# Mutating a nanobody against lipoate–protein ligase

The target is a bacterial lipoate–protein ligase from Pseudomonadota, or possibly one domain of it: MPEILITEKPPGGKLFRVKLRLEGGRIARLRVEGDFFIHPEEALEAIEAVFLGGPATKRAVGEMLDSAVQSHPAQWFGITPDDLKAAIEKGIQEAGHGE

The starting nanobody, numbered sequentially and not by an antibody scheme, is: EVQLQASGGGLVQAGGSLRLSCAASGRTFRIIAMAWFRQAPGKEREFVTAIFWSDGSTSYTDSVKGRFTISRDNAKNTVYLEMNSLKPEDTAVYYCATVFSIRRGGRLVYGQDFYWGQGTQVTVSS

Backbone model:
Amino acid sequence: MPEILITEKPPGGKLFRVKLRLEGGRIARLRVEGDFFIHPEEALEAIEAVFLGGPATKRAVGEMLDSAVQSHPAQWFGITPDDLKAAIEKGIQEAGHGE
Amino acid sequence: EVQLQASGGGLVQAGGSLRLSCAASGRTFRIIAMAWFRQAPGKEREFVTAIFWSDGSTSYTDSVKGRFTISRDNAKNTVYLEMNSLKPEDTAVYYCATVFSIRRGGRLVYGQDFYWGQGTQVTVSS
Repeated sequence: MPEILITEKPPGGKLFRVKLRLEGGRIARLRVEGDFFIHPEEALEAIEAVFLGGPATKRAVGEMLDSAVQSHPAQWFGITPDDLKAAIEKGIQEAGHGE
Repeated sequence: EVQLQASGGGLVQAGGSLRLSCAASGRTFRIIAMAWFRQAPGKEREFVTAIFWSDGSTSYTDSVKGRFTISRDNAKNTVYLEMNSLKPEDTAVYYCATVFSIRRGGRLVYGQDFYWGQGTQVTVSS
């Protein structure tokens, strides 16, 4: 199915992009890239993975991301967990809007 | 391949200063940031500072703010760490790291990849 691309540059933050694929109202794939980094780097993969198979709704995304951040403590440089949350929510909204 | 060489470490008395450098050579395409980490004996490697390649913006861990300064020379693919007002707790092996975005197998693979240099020892005596 088509991949949704959200590109953001938060105020005071760095340029990043979320690549999102939805299937049957669930998140089939999520990747985050951009002018940022997370340490330890294994945390980024763990955070991306938390969404797989999860509901593609704003509430569920918020809950999954908050849980992942708590379970995988990391330092974020360039963007914040809230920046990522907002970008994913925008992608979900665009998927519903583009119908 | 990228190769990172950190240098400039040594023994210094508390209150003293050192300047570390780290030069990146080889393939330096798509650098996101260069960073300094440090590891004291028996402790985990910890973040010290980073500089973003795109705009030169910096980040510092709290314990070094106001004492350490990271800078870069884009023409030489080199970063510097000026360390002032050194304290015994700054004693560690200092590692330079480069963060890349990568492309693999003809497909763009989005993610982060850290490359680590050999460390340089900084010892601060009281």

All structures and binding outcomes here are computed predictions, not measurements.

## Design 1: Tyr110Ile

In the starting nanobody, the initial reference, CDR3 residue Tyr110 rests against target Glu33. Replacing it with isoleucine is predicted to be neutral, and the reference stands. The pose shifts, and Ile110 meets target His39 instead, so one contact may simply compensate for the other.

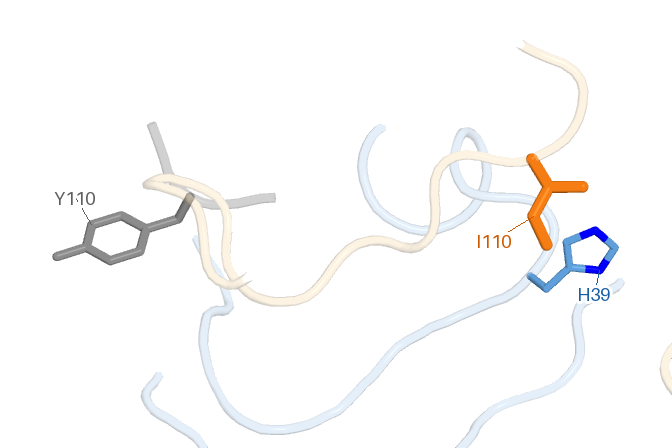
Tyr110Ile near target His39, with the old binder overlaid on the new pose, the old side chain gray, the new one orange and target residues blue. Here and below, any dashes link polar atoms that lie close in one sampled model; the discussion ignores those that don't recur across predictions.

## Design 2: Ile32Phe

Ile32, in the binder's CDR1, lies against target Asp35 and Phe36. Phenylalanine here is predicted to impair binding severely and is dropped. No reliable pose emerges, which leaves the cause uncertain, but a rigid ring may be too bulky this close to the target's surface.

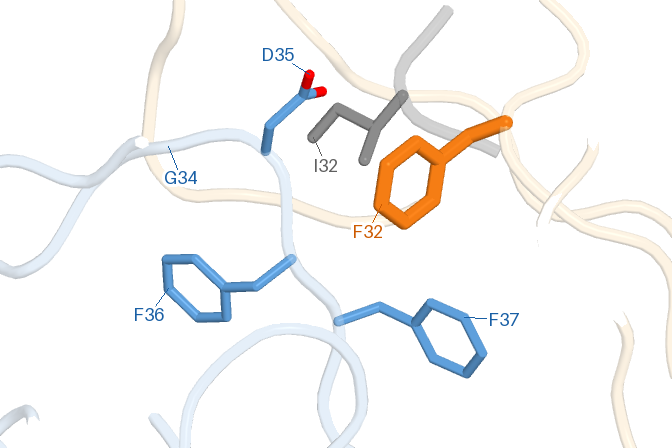
Ile32Phe with target Gly34, Asp35, Phe36 and Phe37.

## Design 3: Asp113Gln

The binder's Asp113, in CDR3, has no persistent contact with the target. With glutamine in its place, predicted affinity is higher, and this design becomes the reference.

Gln113 has no steady partner either. Elsewhere, binder Arg30 gains a salt bridge to target Asp35, while binder Ser54 loses its hydrogen bond to that residue. One plausible explanation is electrostatic: the mutation removes a negative charge from a loop that approaches target Glu41.

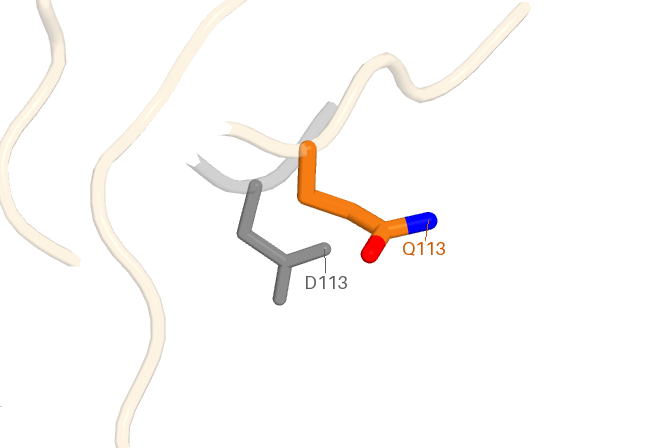
Asp113Gln, with no target residue close enough to be drawn.

## Design 4: Asp55Glu

Asp55 in CDR2 forms a salt bridge with target Lys14, and glutamate extends the same charge by one methylene. The mutation is predicted to be deleterious and is not kept.

The salt bridge survives. Binder Phe47 gains contact with target Gln75, and binder Gln112 loses a hydrogen bond to the backbone of target Phe36. These changes offer no clear explanation, although a longer, more flexible side chain may cost more to hold in place.

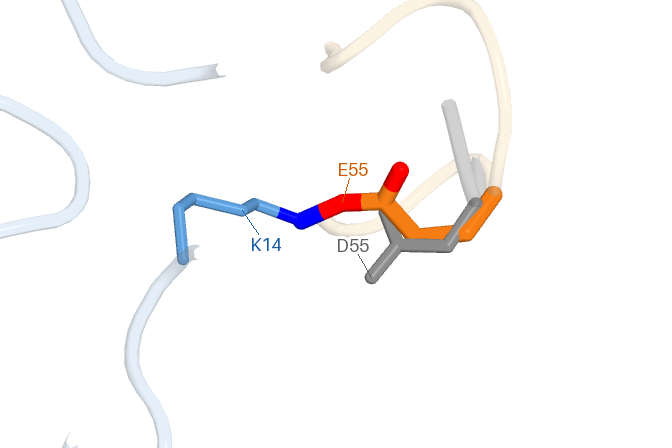
Asp55Glu beside target Lys14.

## Design 5: Phe114Ala

The ring of Phe114, in CDR3, sits against target Phe37 and Glu41. The alanine variant is predicted to bind more weakly, so phenylalanine stays. Ala114 only grazes Glu41 and no longer reaches Phe37, suggesting that the ring supplies useful nonpolar cover.

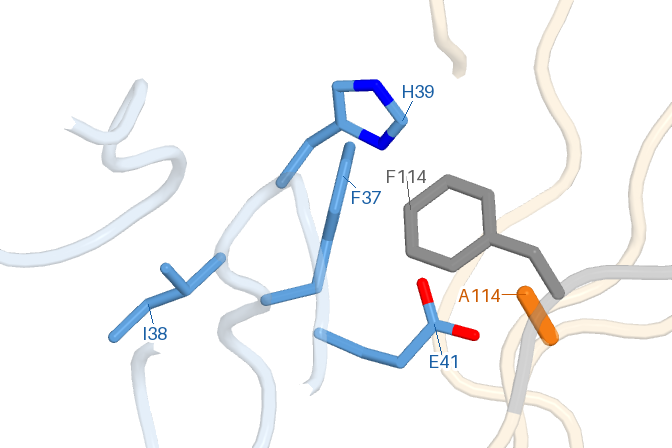
Phe114Ala with target Phe37, Ile38, His39 and Glu41.

## Design 6: Ile32Gln

In the current reference, binder Ile32 contacts target Asp35. Glutamine lowers predicted affinity and is not retained.

Gln32 just brushes target Gly34, Asp35 and Phe36, and binder Arg30 loses its salt bridge to Asp35. Binder Ser54 gains hydrogen bonds to target Lys14 and Asp35, and binder Tyr110 reaches target Gly34, but these do not compensate. A compact, branched hydrocarbon probably fits position 32 better than a flexible amide.

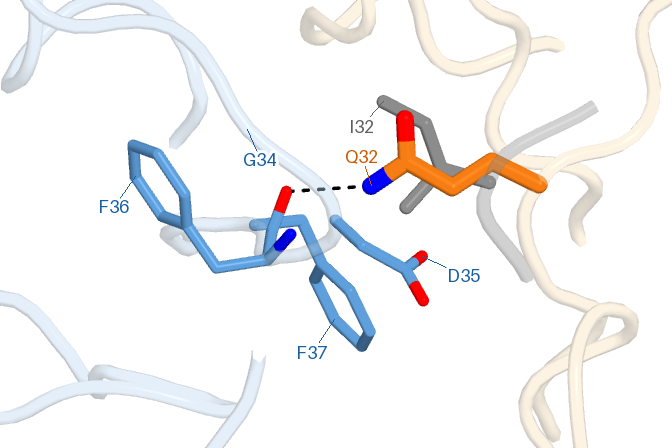
Ile32Gln with target Gly34, Asp35, Phe36 and Phe37.

## Design 7: Ile32Phe

Phenylalanine again replaces the isoleucine that touches target Asp35, now in a binder carrying Gln113. Predicted affinity is far lower, and the reference is unchanged. The binder cannot be placed with confidence. Since both backgrounds give this result, the difficulty probably lies in the ring's local fit.

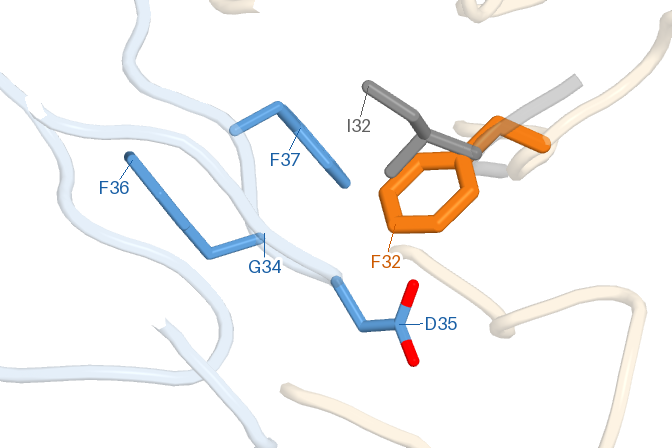
Ile32Phe in the Gln113 background, with target Gly34, Asp35, Phe36 and Phe37.

## Design 8: Phe52Leu + Ser54Asn

Both mutations fall in CDR2. Phe52 touches target Lys14, Asp35, Phe37 and Phe77, whereas Ser54 is only in marginal contact with target Asp35. The pair is predicted to be strongly deleterious and is discarded.

No dependable complex is available to inspect. Losing a well-surrounded aromatic ring is a reasonable suspect, but this design cannot separate that from the effect of asparagine.

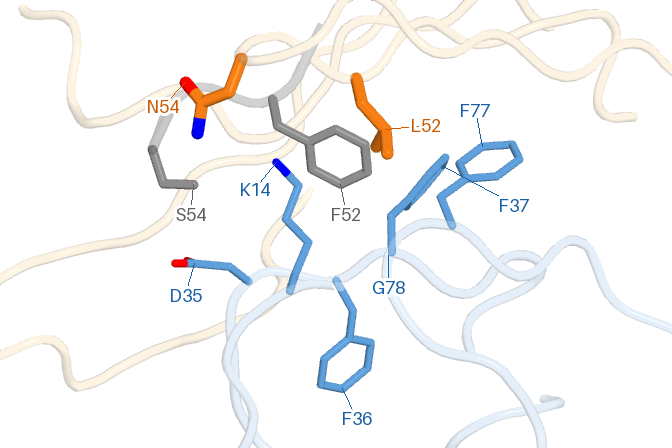
Phe52Leu + Ser54Asn with target Lys14, Asp35, Phe37, Phe77 and neighboring residues.

## Design 9: Phe114Pro

Proline replaces the CDR3 ring that covers target Phe37 and Glu41. This is predicted to impair binding and is set aside.

Pro114 has no lasting target contact, and the pose moves. Binder Gln112 loses its packing against target Phe37 and Leu44, along with its hydrogen bond to the Phe36 backbone. Besides removing the aromatic surface, proline restricts the main chain and may thereby displace its neighbors.

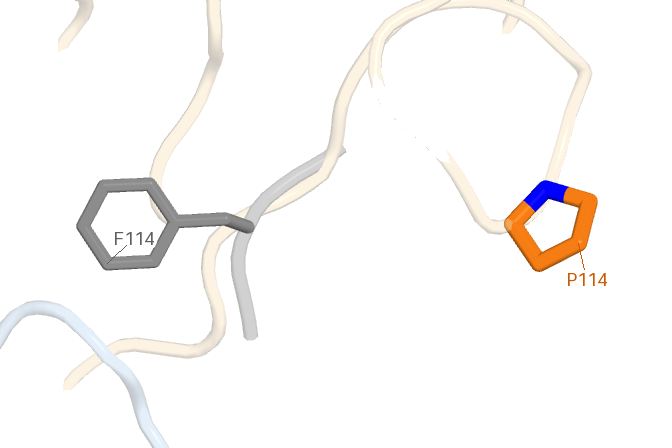
Phe114Pro, with the old binder overlaid on the new pose and no target residue near enough to be drawn.

## Design 10: Asp55Pro + Ser57Thr

These CDR2 residues share a partner, target Lys14, which Asp55 holds by a salt bridge and Ser57 by a hydrogen bond. The double mutant is predicted to bind much more weakly, and neither change is kept.

Its pose is unresolved. Proline removes the complementary charge and may distort the turn, while threonine keeps a hydroxyl but adds bulk. Either or both could be responsible.

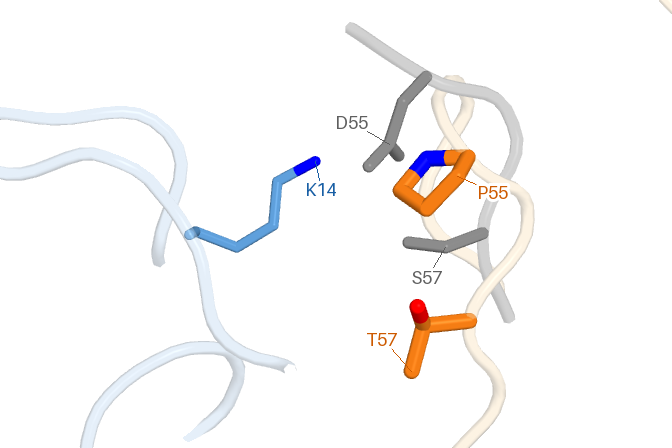
Asp55Pro + Ser57Thr beside target Lys14.

## Design 11: Gly111Ser

Gly111 in CDR3 makes no consistent contact with the target. Serine is predicted to improve binding, giving a new reference with Ser111 and Gln113.

Ser111 hydrogen-bonds to the backbone of target Val32 and lies against target Glu33. Binder Arg103 gains a salt bridge to Glu33, though it also nears the like-charged target Lys19, and binder Ser54 settles against target Asp35. Binder Gln112 gives up its bond to the target Phe36 backbone. The benefit may come from adding a side chain beside the target's strand and making the loop less flexible.

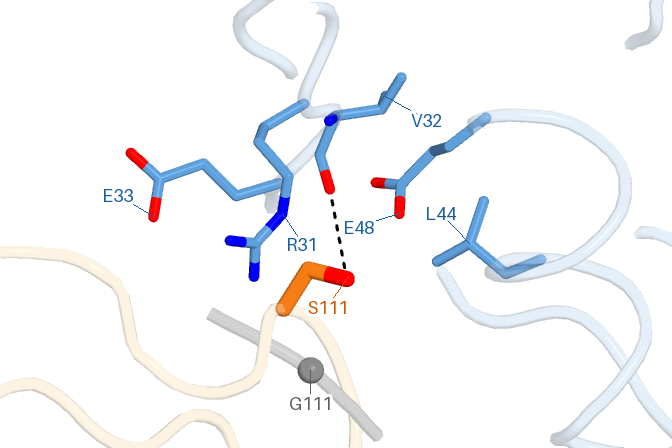
Gly111Ser with target Arg31, Val32, Glu33, Leu44 and Glu48.

## Design 12: Phe52Tyr

Binder Phe52 now lies among target Lys14, Phe37 and Phe77, and tyrosine adds a hydroxyl at its tip. Predicted affinity is lower, so the reference keeps phenylalanine.

Tyr52 retains Lys14 and Phe37 but loses Phe77. Binder Ile32, Ser54 and Ser111 also lose packing, despite new contacts from Ser111 to target Glu48 and from binder Phe114 to target Ile38. The site may have little room for a polar extension of the ring.

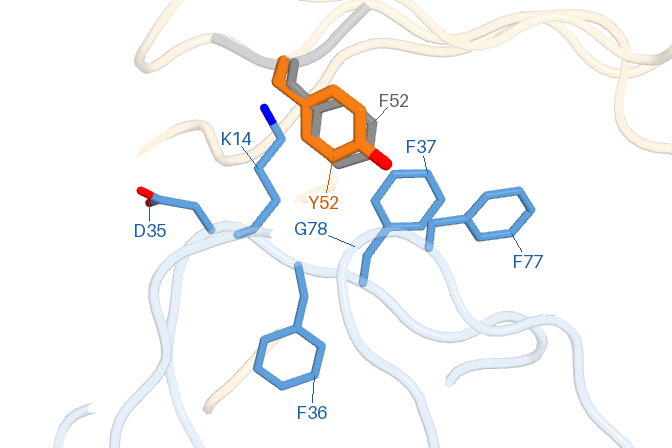
Phe52Tyr with target Lys14, Phe37, Phe77 and neighboring residues.

## Design 13: Leu108Ile

Leu108, in CDR3, leans on target Glu33. Its isomer isoleucine is predicted to leave binding essentially unchanged and is not adopted. Ile108 makes the same contact, and binder Arg103 is no longer close to target Lys19. This position appears indifferent to where the side chain branches.

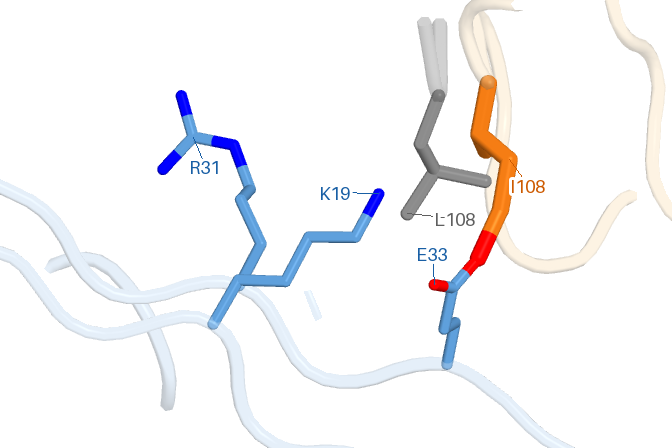
Leu108Ile with target Lys19, Arg31 and Glu33.

## Design 14: Gln112Arg

Gln112 in CDR3 fits against target Phe37 and Leu44 and hydrogen-bonds to the backbone of target Ile38. Arginine is predicted to be deleterious and is not carried forward.

The pose shifts as Arg112 takes up different partners. It forms a salt bridge with target Glu48 and a hydrogen bond to the target Val32 backbone, but presses against the positive target Arg31. Binder Ser59 and Tyr110 gain packing while binder Ile32 and Ser54 lose some. The new ion pair probably cannot repay both the repulsion and the loss of glutamine's fit.

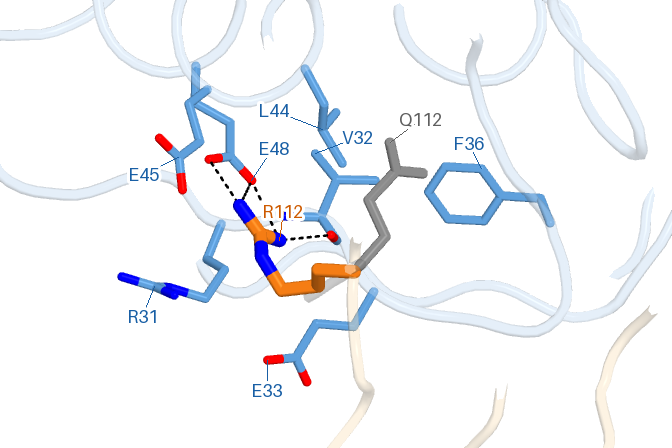
Gln112Arg with target Arg31, Val32, Leu44, Glu48 and neighboring residues.

## Design 15: Val99Tyr

Val99, at the base of CDR3, touches target Phe37. The much larger tyrosine is predicted to impair binding sharply, and valine is retained.

Tyr99 still meets Phe37 and adds a hydrogen bond to target His39, while binder Ser59 gains contact with target Phe77. Binder Ser54 comes away from target Asp35, and binder Arg103 from target Glu33 and Lys19. The contacts do not account for so large an effect, but crowding around target Phe37 is plausible.

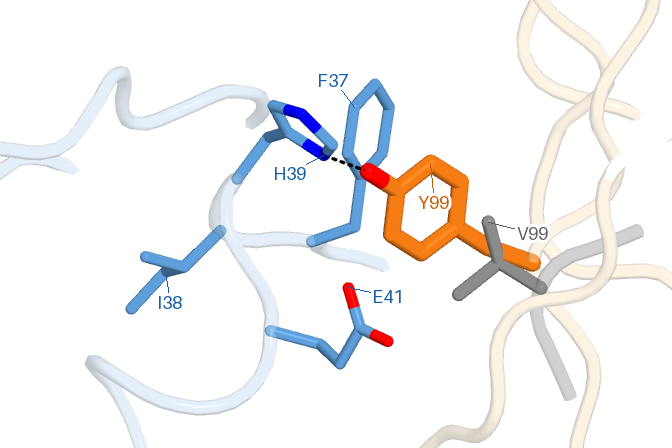
Val99Tyr with target Phe37, Ile38, His39 and Glu41.

## Design 16: Phe114Val

In this reference, binder Phe114 spans target Phe37, His39 and Glu41. The valine variant is predicted to bind more weakly and is passed over.

Val114 reaches only Glu41, and binder Ser111 trades its packing on target Glu33 for a hydrogen bond to target Glu48. Alanine, proline and valine all lose target Phe37, which suggests that position 114 needs reach as well as hydrophobicity.

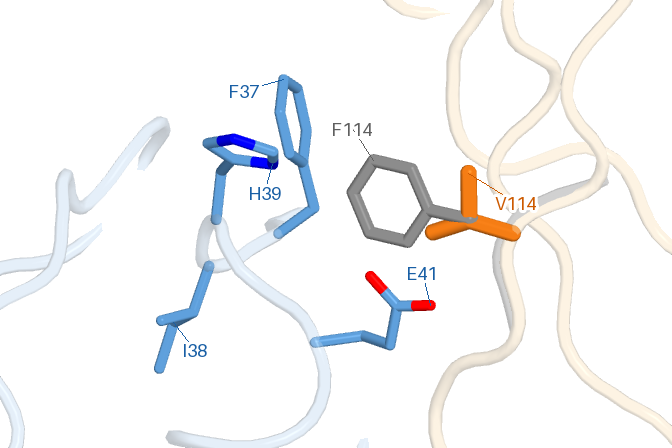
Phe114Val with target Phe37, Ile38, His39 and Glu41.

## Design 17: Phe52Val

Valine replaces the CDR2 ring that contacts target Lys14, Phe37 and Phe77. Predicted affinity falls steeply, and the reference stands. No trustworthy pose is found, but valine is probably too short to bridge these residues. Together with the leucine and tyrosine designs, this points to a site suited to an unsubstituted aromatic ring.

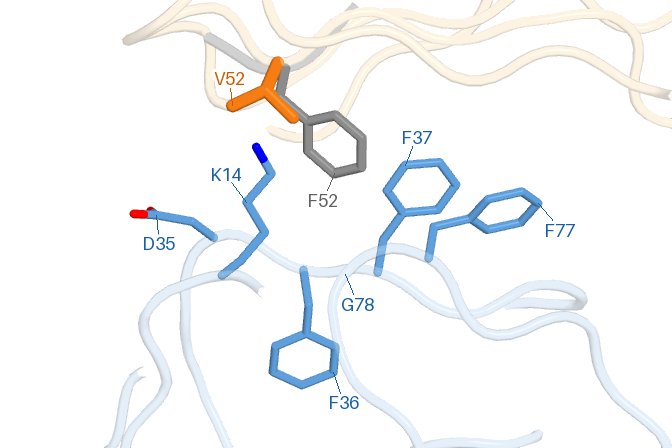
Phe52Val overlaid on the earlier design's pose, with target Lys14, Phe37, Phe77 and neighboring residues.

## Design 18: Ser59Leu + Ser111Tyr

Ser59 in CDR2 scarcely reaches target Phe77, while Ser111 in CDR3 bonds to the target Val32 backbone and touches target Glu33. Together the mutations are predicted to be beneficial, and the design becomes the reference.

Leu59 packs against Phe77, a natural partner for a nonpolar side chain. Tyr111 gives up serine's contacts and only skims target Arg31 and Glu45. Binder Tyr110 now lies against Glu33 and hydrogen-bonds to it through its own backbone. Binder Arg103 leaves target Glu33 and Lys19, and binder Ile32 exchanges target Phe36 for Phe37. Better cover of Phe77 is an attractive explanation, but neither mutation is tested alone, so the credit cannot be divided.

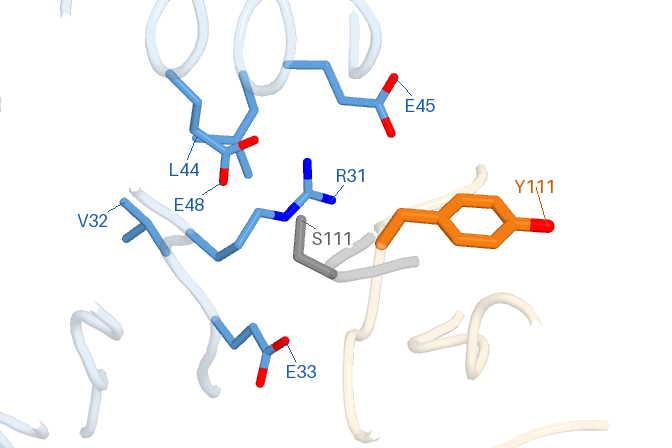
Ser111Tyr with target Arg31, Val32, Glu33, Glu45 and neighboring residues.

## The resulting nanobody

Design 18 is the best overall. It differs from the start by Ser59Leu + Gly111Tyr + Asp113Gln and is predicted, with a confidently modelled interface, to bind far more tightly. Its sequence is: EVQLQASGGGLVQAGGSLRLSCAASGRTFRIIAMAWFRQAPGKEREFVTAIFWSDGSTLYTDSVKGRFTISRDNAKNTVYLEMNSLKPEDTAVYYCATVFSIRRGGRLVYYQQFYWGQGTQVTVSS

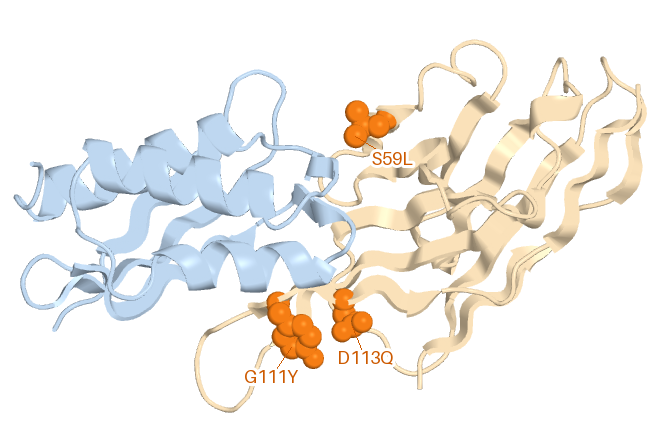
The whole final complex, with the target pale blue, the binder pale orange and the side chains that differ from the start as orange spheres.

## What this target wants from a binder

The predictions favor close nonpolar packing around target Phe37 and Phe77. Target Phe37 is surrounded by binder Ile32, Ala33, Ala50, Phe52, Val99, Gln112 and Phe114, and target Phe77 by binder Phe47, Phe52 and Leu59. The binder's framework Phe37 and Trp116 rest on target His39. Within this patch, the favored choices are phenylalanine at binder positions 52 and 114 and compact aliphatic side chains at 32 and 99.

Around it, the models favor matched polar groups. Binder Asp55 and Ser57 hold target Lys14, while binder Arg30 and Arg104 pair with target Asp35 and Glu45. Binder Gln112 bonds to the backbone of target Phe36 and Ile38. Glutamine is preferred to aspartate at binder position 113, and in the final model it hydrogen-bonds to target Glu41. Binder positions 108 and 110 tolerate isoleucine, and serine is preferred to glycine at 111, where tyrosine is supported only alongside Leu59.

The predictions argue against aromatic bulk at binder positions 32 and 99, a polar amide at 32, smaller side chains at 52 and 114, a ring hydroxyl at 52, a longer acid at 55 and arginine at 112. In these models, a new hydrogen bond or salt bridge is seldom enough to offset a poorer fit around the target's aromatic patch.